Side-chain changes in a minibinder designed against an AsnC family regulator

The target is an AsnC family transcriptional regulator from Sphingomonadales, possibly just one domain of the protein. The site combines a helix with a neighboring strand and the loop that follows it.

Target sequence: MTQETFAADRIDRRLLAMLLDNARATAFTLAEAIGRSATAVARRQRALEEAGVITGYAARLDLARLGCGTVVHIKVTLESQRIDVLDAFETAIAASPSVVRCDLMSGSYDYLVTVRVQDLSHFARIHRDELSRLPGVTQMESGFVLREVVASRLPLALLDA

Starting binder, 93 residues: GPLYVYAEVGPVARLSIVTDDPDIPPEPDEIPVEVENEEEADIAHAIAILLRSGQSREEVARVLRENGLDLDDLLDRVKAALDAALAARRAAQ

The two are predicted to dock like this:
Amino acid sequence: MTQETFAADRIDRRLLAMLLDNARATAFTLAEAIGRSATAVARRQRALEEAGVITGYAARLDLARLGCGTVVHIKVTLESQRIDVLDAFETAIAASPSVVRCDLMSGSYDYLVTVRVQDLSHFARIHRDELSRLPGVTQMESGFVLREVVASRLPLALLDA
Amino acid sequence: GPLYVYAEVGPVARLSIVTDDPDIPPEPDEIPVEVENEEEADIAHAIAILLRSGQSREEVARVLRENGLDLDDLLDRVKAALDAALAARRAAQ
């Protein structure tokens, strides 16, 4: 299914890149870097917001300092592909407090579940208390992230204009 | 006395924590693993989860060390317990 796209020009892309780096950058700072007036930059930023390209602003957090810097990816296989089995699992996973992401996958397993925990001991407890009770599960394969080599970012081609 | 956990083999790895009385018979498929405290019991459970996920002894040892833990003896005891439980289950099938 084809999605509607926004035709961002080179200035829009530069503005987006700067805001991704620092969303609290002033209109003056953005204008100076881009080579346009502050008024022109403000208009472009508002247009990106109104078009839904910028969906919001949020703080970036150091989750390790908040006690949940350990990431575990869990491959889950269910007993069948029947809709009632999928729905039961998805309802339970949505209610699991430690789960930060869950994707239905093509391929050899059904879901990729991501949890954030404090340490190995905490993972064992949430596995016992939250994950082992998920309905319909026939296999779980857990892998700890040892190092984040590339953090979440946009594809470089999108930012090159 | 020592605390024991028991390894269970099923769709996902499980360990049961029991009190330090090894004379209480375990349920079928339970293999005891000696631990010093409840934190070590949790770590034994995490080790079992990783081993059942197909990770090698060396890979699990690396996870432990990256988390500041030097628990090679516990790792070896959990692996031995899981290997024995899996072998017993295959023999019963």
């Amino acid at each position: 299914m084809t999605q509607e796209t926004f035709a961002a020009d080179r200035i829009d892309r530069r503005l987006l890149a700067m805001l991704l780096d620092n969303a609290r950058a002033t209109a003056f700072t953005l204008a100076e870097a881009i080579g346009r007036s502050a008024t022109a930059v403000a208009r472009r930023q508002r247009a990106l917001e109104e078009a839904g390209v910028i969906t919001g602003y949020a703080a970036r957090l150091d989750l390790a300092r908040l006690g949940c810097g350990t990431v575990v990816h869990i491959k889950v296989t269910l007993e069948s592909q029947r809709i009632d089995v999928l729905d039961a699992f998805e309802t339970a996973i949505a209610a699991s407090p430690s789960v930060v992401r869950c994707d239905l996958m093509s391929g050899s397993y059904d879901y990729l579940v991501t949890v954030r925990v404090q340490d190995l001991s905490h993972f064992a407890r949430i596995h016992r208390d939250e994950l082992s009770r998920l309905p319909g599960v026939t296999q779980m394969e857990s892998g700890f992230v040892l190092r984040e080599v590339v953090a979440s970012r946009l594809p470089l081609a999108l930012l090159d204009a | 006395g020592p605390l024991y956990v028991y390894a269970e083999v099923g769709p996902v790895a499980r360990l049961s924590i029991v009190t330090d009385d090894p004379d209480i018979p375990p349920e079928p498929d339970e293999i005891p693993v000696e631990v010093e405290n409840e934190e070590e019991a949790d770590i034994a459970h995490a080790i079992a989860i990783l081993l059942r996920s197909g990770q090698s002894r060396e890979e699990v040892a690396r996870v432990l060390r990256e988390n500041g833990l030097d628990l090679d003896d516990l790792l070896d005891r959990v692996k031995a317990a899981l290997d024995a439980a899996l072998a017993a289950r295959r023999a019963a099938q």

Initially, the binder's first helix lies against the target helix (L120 to R128) and reaches the target strand (M140 to F144), while its second helix meets target L120, F144 and L146. All structures and outcomes here are computed, and no affinity has been measured. Every substitution is in the binder, and each trial is compared with the reference, meaning the best design so far.

Trial 1. R62A, in the second helix, is a poorer predicted binder than the starting design. Binder R62 rests against target L146, and with alanine the model finds no reliable placement for the binder. Arginine has a hydrocarbon stretch beneath its charged tip, which probably covers the leucine in a way a methyl group cannot.

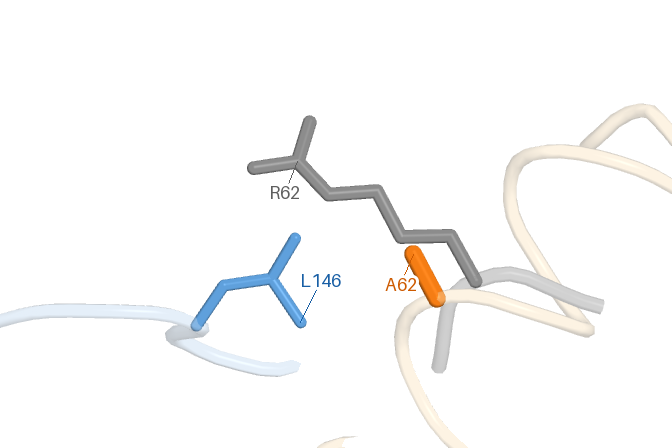
R62A near target L146, with the old side chain gray, the new one orange and target residues blue, as in all the close-ups. These views use one predicted model apiece and draw its polar contacts as dashes; a bond that most other predictions lack is treated as absent in the text.

Trial 2. Q55N, in the loop after the first helix, and N67H, in the second helix, together increase predicted affinity. Binder N55 keeps glutamine's hydrogen bond to the backbone of target S142. Binder H67 retains the contact with target L120, adds packing against F144 and hydrogen bonds to T70, while binder V63 gains target L146. A ring that is both flat and polar plausibly suits this mixed surface, but neither substitution can be credited alone. Both enter the reference.

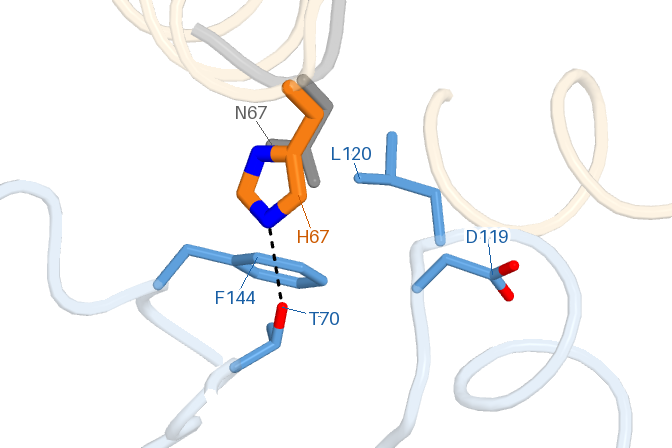
N67H with target T70, D119, L120 and F144.

Trial 3. H45S, in the first helix, combined with the reversion H67N leaves computed binding about the same. Binder H45 lies against target A124 and R128, whereas serine only grazes A124. Binder N67 keeps target L120 but gives up T70 and F144. The contacts do not explain why these losses cost so little, which is a reason for caution about crediting H67 with the previous gain. The reference keeps both histidines.

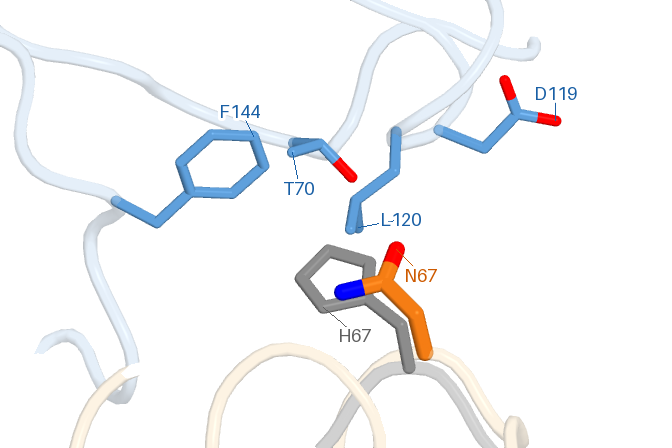
H67N with target T70, D119, L120 and F144.

Trial 4. With E39D, in the first helix, computed binding goes down. The substitution keeps the negative charge and shortens the side chain by one carbon. Both residues only brush target S121, so the contacts offer no explanation. Aspartate's lower helix propensity could contribute. E39 stays.

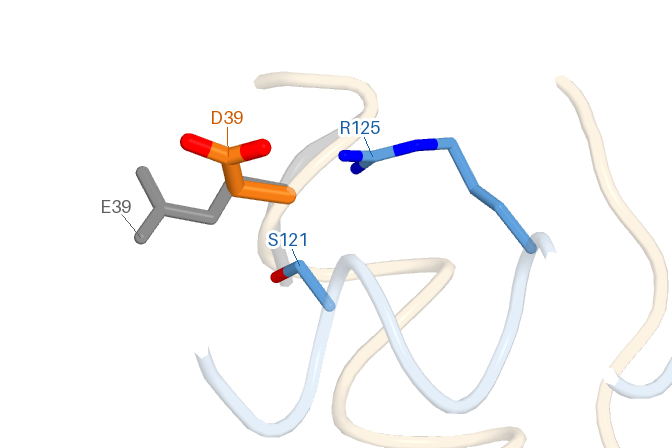
E39D with target S121 and R125.

Trial 5. L50Y in the first helix plus V63K in the second gives a large predicted loss. Binder L50 sits against target S142 and F144, and binder V63 against target L120, F144 and L146, so both cover the same hydrophobic patch. The variant has no dependable docked structure. Tyrosine may crowd the patch, and lysine may bury a charge in it, but the pair does not reveal which matters more. Neither is kept.

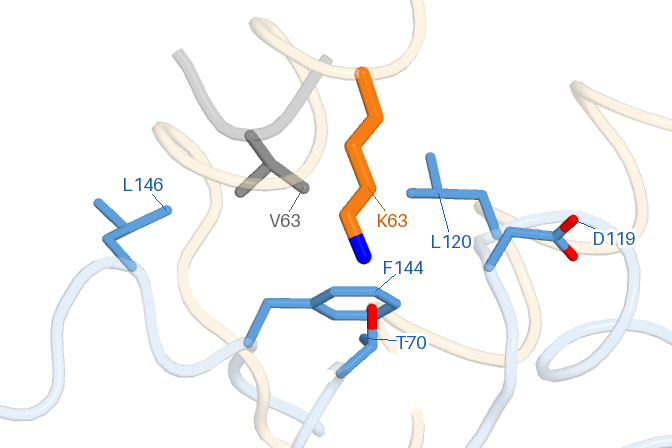
V63K, with the variant laid onto the earlier design's pose, beside target T70, D119, L120, F144 and L146.

Trial 6. S53R, at the end of the first helix, is a much poorer predicted binder. Binder S53 nestles against target E141 and S142 and hydrogen bonds to the S142 backbone. With arginine, the model cannot settle on a binding arrangement. Serine brings its hydroxyl right up to the strand, and a long side chain likely has no room there, even with an acidic residue nearby. S53 is retained.

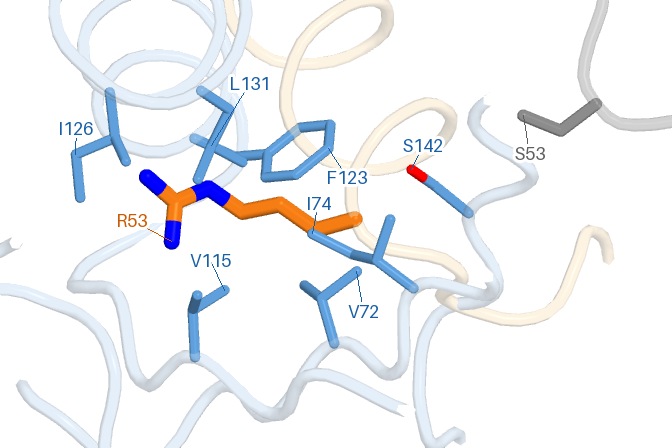
S53R, with the variant laid onto the earlier design's pose, among target V72, I74, V115, F123, I126, L131 and S142.

Trial 7. Predicted affinity decreases sharply with N55D. Binder N55 reaches from its loop to hydrogen bond with the backbone of target S142, as the original glutamine does, while the aspartate variant cannot be placed with confidence. Aspartate is nearly the same shape as asparagine, but it is charged and lacks the amide NH2. The likely requirement is a hydrogen bond donor for the target's backbone carbonyl. The reference keeps N55.

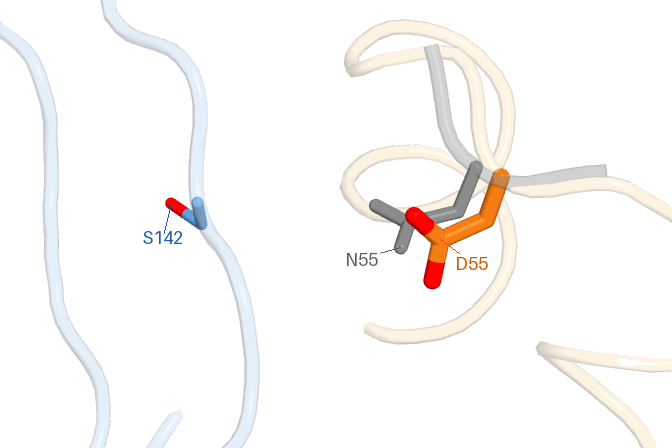
N55D with target S142.

Trial 8. H45F outperforms the reference in silico. The binder's first helix meets the same target residues, A124 and R128, with either ring. Phenylalanine is larger and less polar, so it may cover the alanine and the hydrocarbon part of the arginine at a lower cost in shed water. Since serine is tolerated here in trial 3, albeit alongside another substitution, the ring looks helpful but not essential. F45 is carried forward.

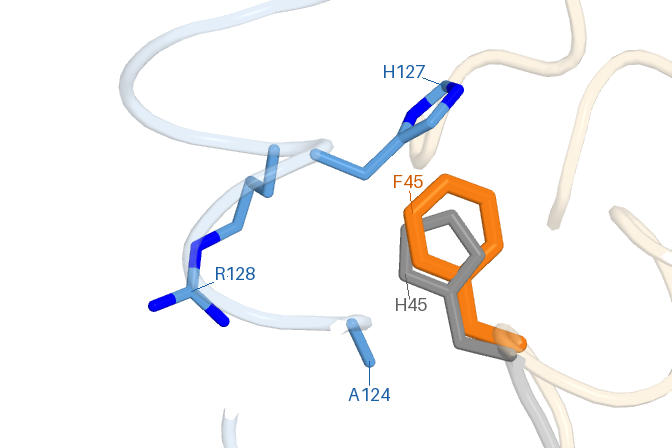
H45F with target A124, H127 and R128.

Trial 9. D42V, in the first helix, brings a large predicted loss. Binder D42 packs against target S121 and A124 and forms salt bridges with target R125 and R128. No trustworthy complex emerges with valine. It cannot pair with either arginine, so the simplest reading is that this basic part of the target helix wants an acidic partner. D42 stays.

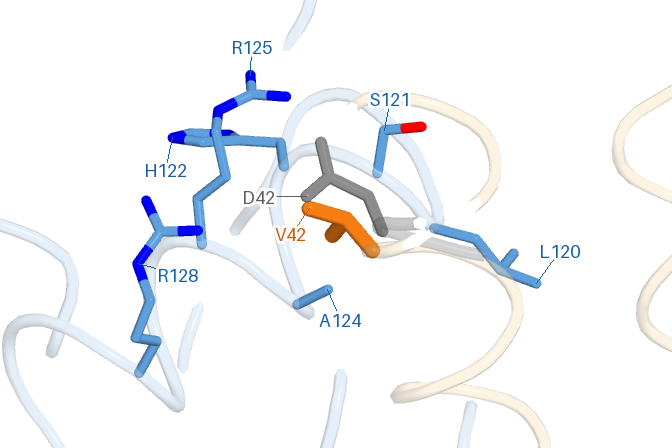
D42V, with the variant laid onto the earlier design's pose, beside target L120, S121, H122, A124, R125 and R128.

Trial 10. The combination of L15I, in the second strand, and L69F, in the loop after the second helix, underperforms in silico. Binder L15 leans on target R128, which isoleucine hardly reaches. Binder F69 packs against target L120 more fully than leucine does, and binder I43 joins it. However, binder V63 loses target L120, and binder H67 loses its hydrogen bond to target T70. The new packing may simply displace the old, though the weaker contact at position 15 could also be responsible. Both substitutions are dropped.

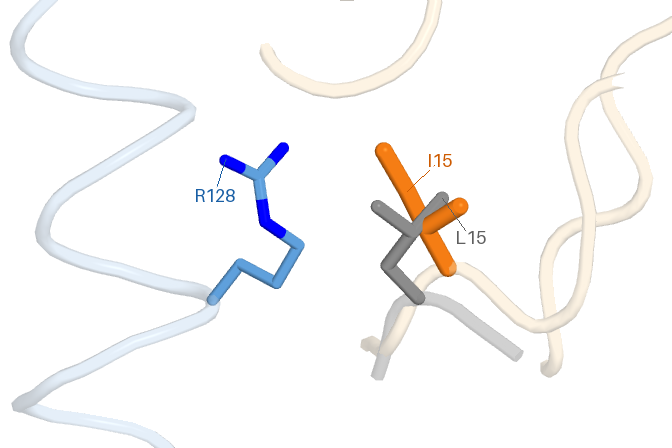
L15I with target R128.

Trial 11. With S53K, computed binding goes down steeply. Serine's close fit against target E141 and S142, with its hydrogen bond to the backbone, gives way to a complex too uncertain to interpret. Lysine is slimmer than arginine but still long and charged, so it probably meets the same shortage of space. The reference is unchanged.

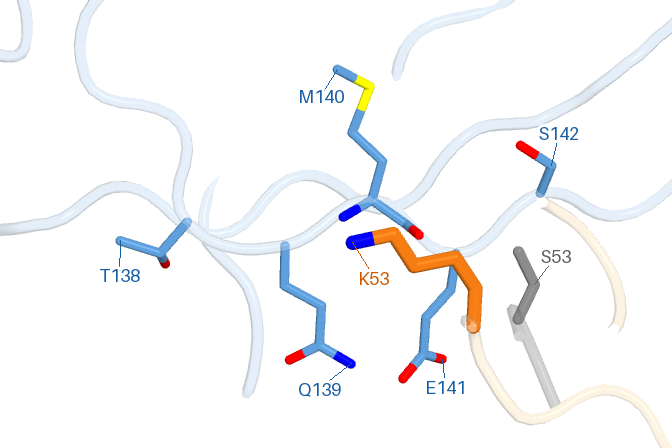
S53K with target T138, Q139, M140, E141 and S142.

Trial 12. S53N also makes a far poorer predicted binder. Asparagine is neutral and could in principle replace serine's hydrogen bond to target S142, yet again no reliable binding arrangement appears. Positive charge therefore cannot explain all the results at binder position 53. Size and hydrogen bond geometry fit better, since every replacement tried is bulkier than serine. S53 remains.

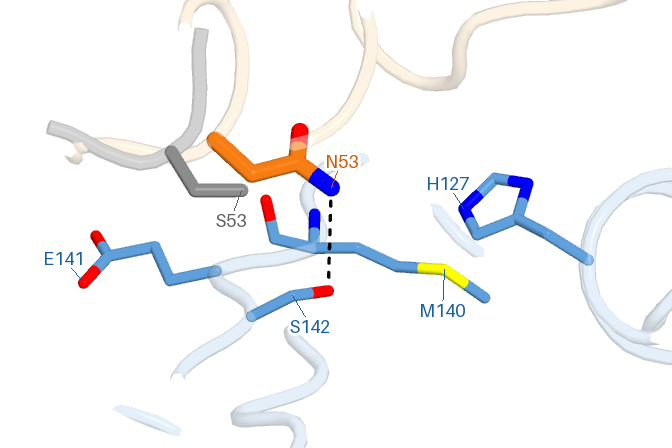
S53N with target H127, M140, E141 and S142.

Trial 13. P32V, in the third strand, yields a predicted gain. Neither proline nor valine makes lasting contact with the target, but the backbone of binder A13 gains a hydrogen bond to target H127. Valine favors strands and restores the backbone NH that proline lacks. It may therefore steady the binder's sheet and help position the loop carrying A13, an indirect effect that the contacts alone cannot establish. V32 joins the reference.

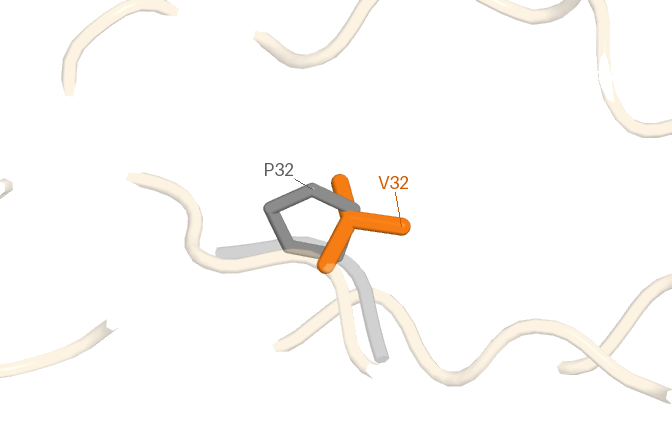
P32V, with no target residue close enough to be drawn.

Trial 14. D42Y and H67Y, one in each helix, decrease predicted affinity by a wide margin. Binder Y42 spreads over target S121, A124, R125 and R128 and hydrogen bonds to R128, but gives up aspartate's salt bridge to R125 and hydrogen bond to S121. Binder E39 takes over both. Binder Y67 still hydrogen bonds to target T70 but loses F144.

Elsewhere, binder V12 parts from target M140, binder R14 from the backbone of target S132, and binder F45 from target H127. The bulky rings may shift the binder, so that broader local contact comes at the expense of the wider fit. Losing D42 is a plausible cause given trial 9, but it is not isolated here. Neither tyrosine is kept.

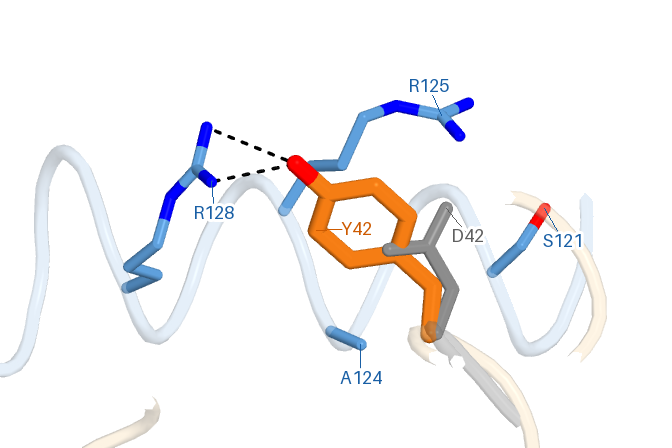
D42Y with target S121, A124, R125 and R128.

Trial 15. P11Y, in the loop before the second strand, underperforms heavily in silico. In the reference, binder P11 rests on target Q139 and makes a backbone-to-backbone hydrogen bond with target M140. Tyrosine holds no stable contact. Its neighbors let go too: binder V12 loses target Q139, and binder A13 and R14 lose their hydrogen bonds to target H127 and S132. Binder I43 gains target L120, evidently too little to compensate. Proline's rigidity probably shapes this loop to meet the target strand, and P11 stays.

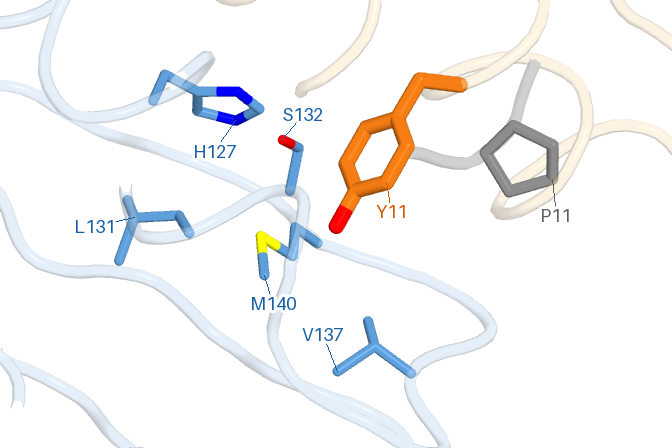
P11Y, with the old binder laid onto the new pose, near target H127, L131, S132, V137 and M140.

Trial 16. Computed binding goes down with V63M, in the second helix. Methionine keeps valine's contacts with target L120 and F144 and adds L146, which valine no longer reaches in the current reference. Binder L64 also gains target L120, but binder H67 loses target F144. The longer side chain may disturb its neighbors' packing, which would also fit the lysine in trial 5. V63 is retained.

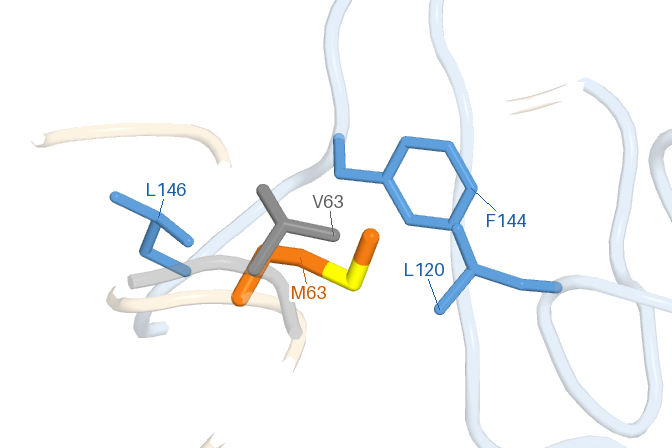
V63M with target L120, F144 and L146.

Trial 17. P11Q gives a predicted loss, milder than that of P11Y. Glutamine likewise gives up proline's contacts with target Q139 and M140, and binder A13 and F45 both lose target H127. An aromatic residue and a flexible polar one thus detach in similar ways, which points to proline's backbone constraint as the useful feature. P11 is kept.

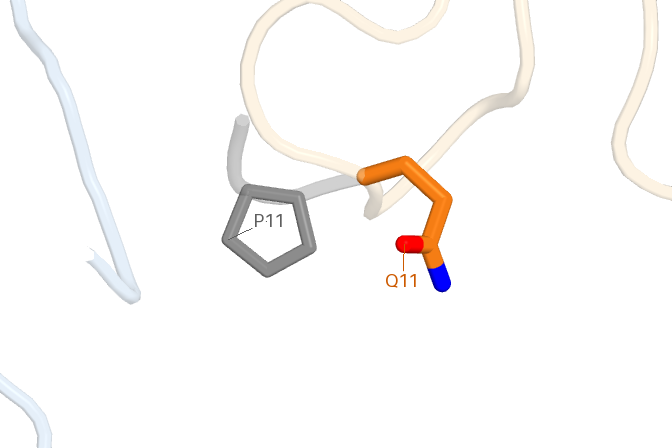
P11Q, with the old binder laid onto the new pose and no target residue close enough to be drawn.

The best design overall is the one from trial 13, carrying P32V, H45F, Q55N and N67H. It is a far better predicted binder than the starting design, and its interface is modelled with confidence.

Final binder: GPLYVYAEVGPVARLSIVTDDPDIPPEPDEIVVEVENEEEADIAFAIAILLRSGNSREEVARVLREHGLDLDDLLDRVKAALDAALAARRAAQ

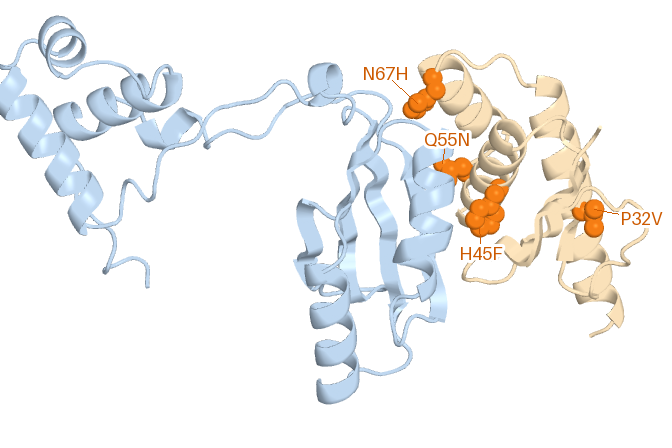
The whole final complex, with the target pale blue, the binder pale orange and the side chains that differ from the start as orange spheres.

Along the target strand, the predictions favor precise contacts with the backbone: a small serine at binder position 53 and a neutral amide at 55 for target S142, and proline at 11 for target M140. Valine at binder position 32 seems to support the loop carrying P11 from outside the interface.

On the target helix, they favor aspartate at binder position 42 beside the arginines, and phenylalanine at 45 against target A124 and H127. Binder I49 also covers target F123 and H127, though it is never varied. Around target L120, F144 and L146, the preferred arrangement has binder L50, a compact V63 and a long R62, with H67 at the polar edge, although the individual value of L50 and H67 is uncertain.

The predictions argue against enlarging binder S53, putting an acid at 55, removing the acid at 42, shortening E39 or R62, lengthening V63 and replacing P11. Added bulk can create contacts while breaking others, so this site appears to reward a fit that keeps the helix, strand and hydrophobic patch engaged together.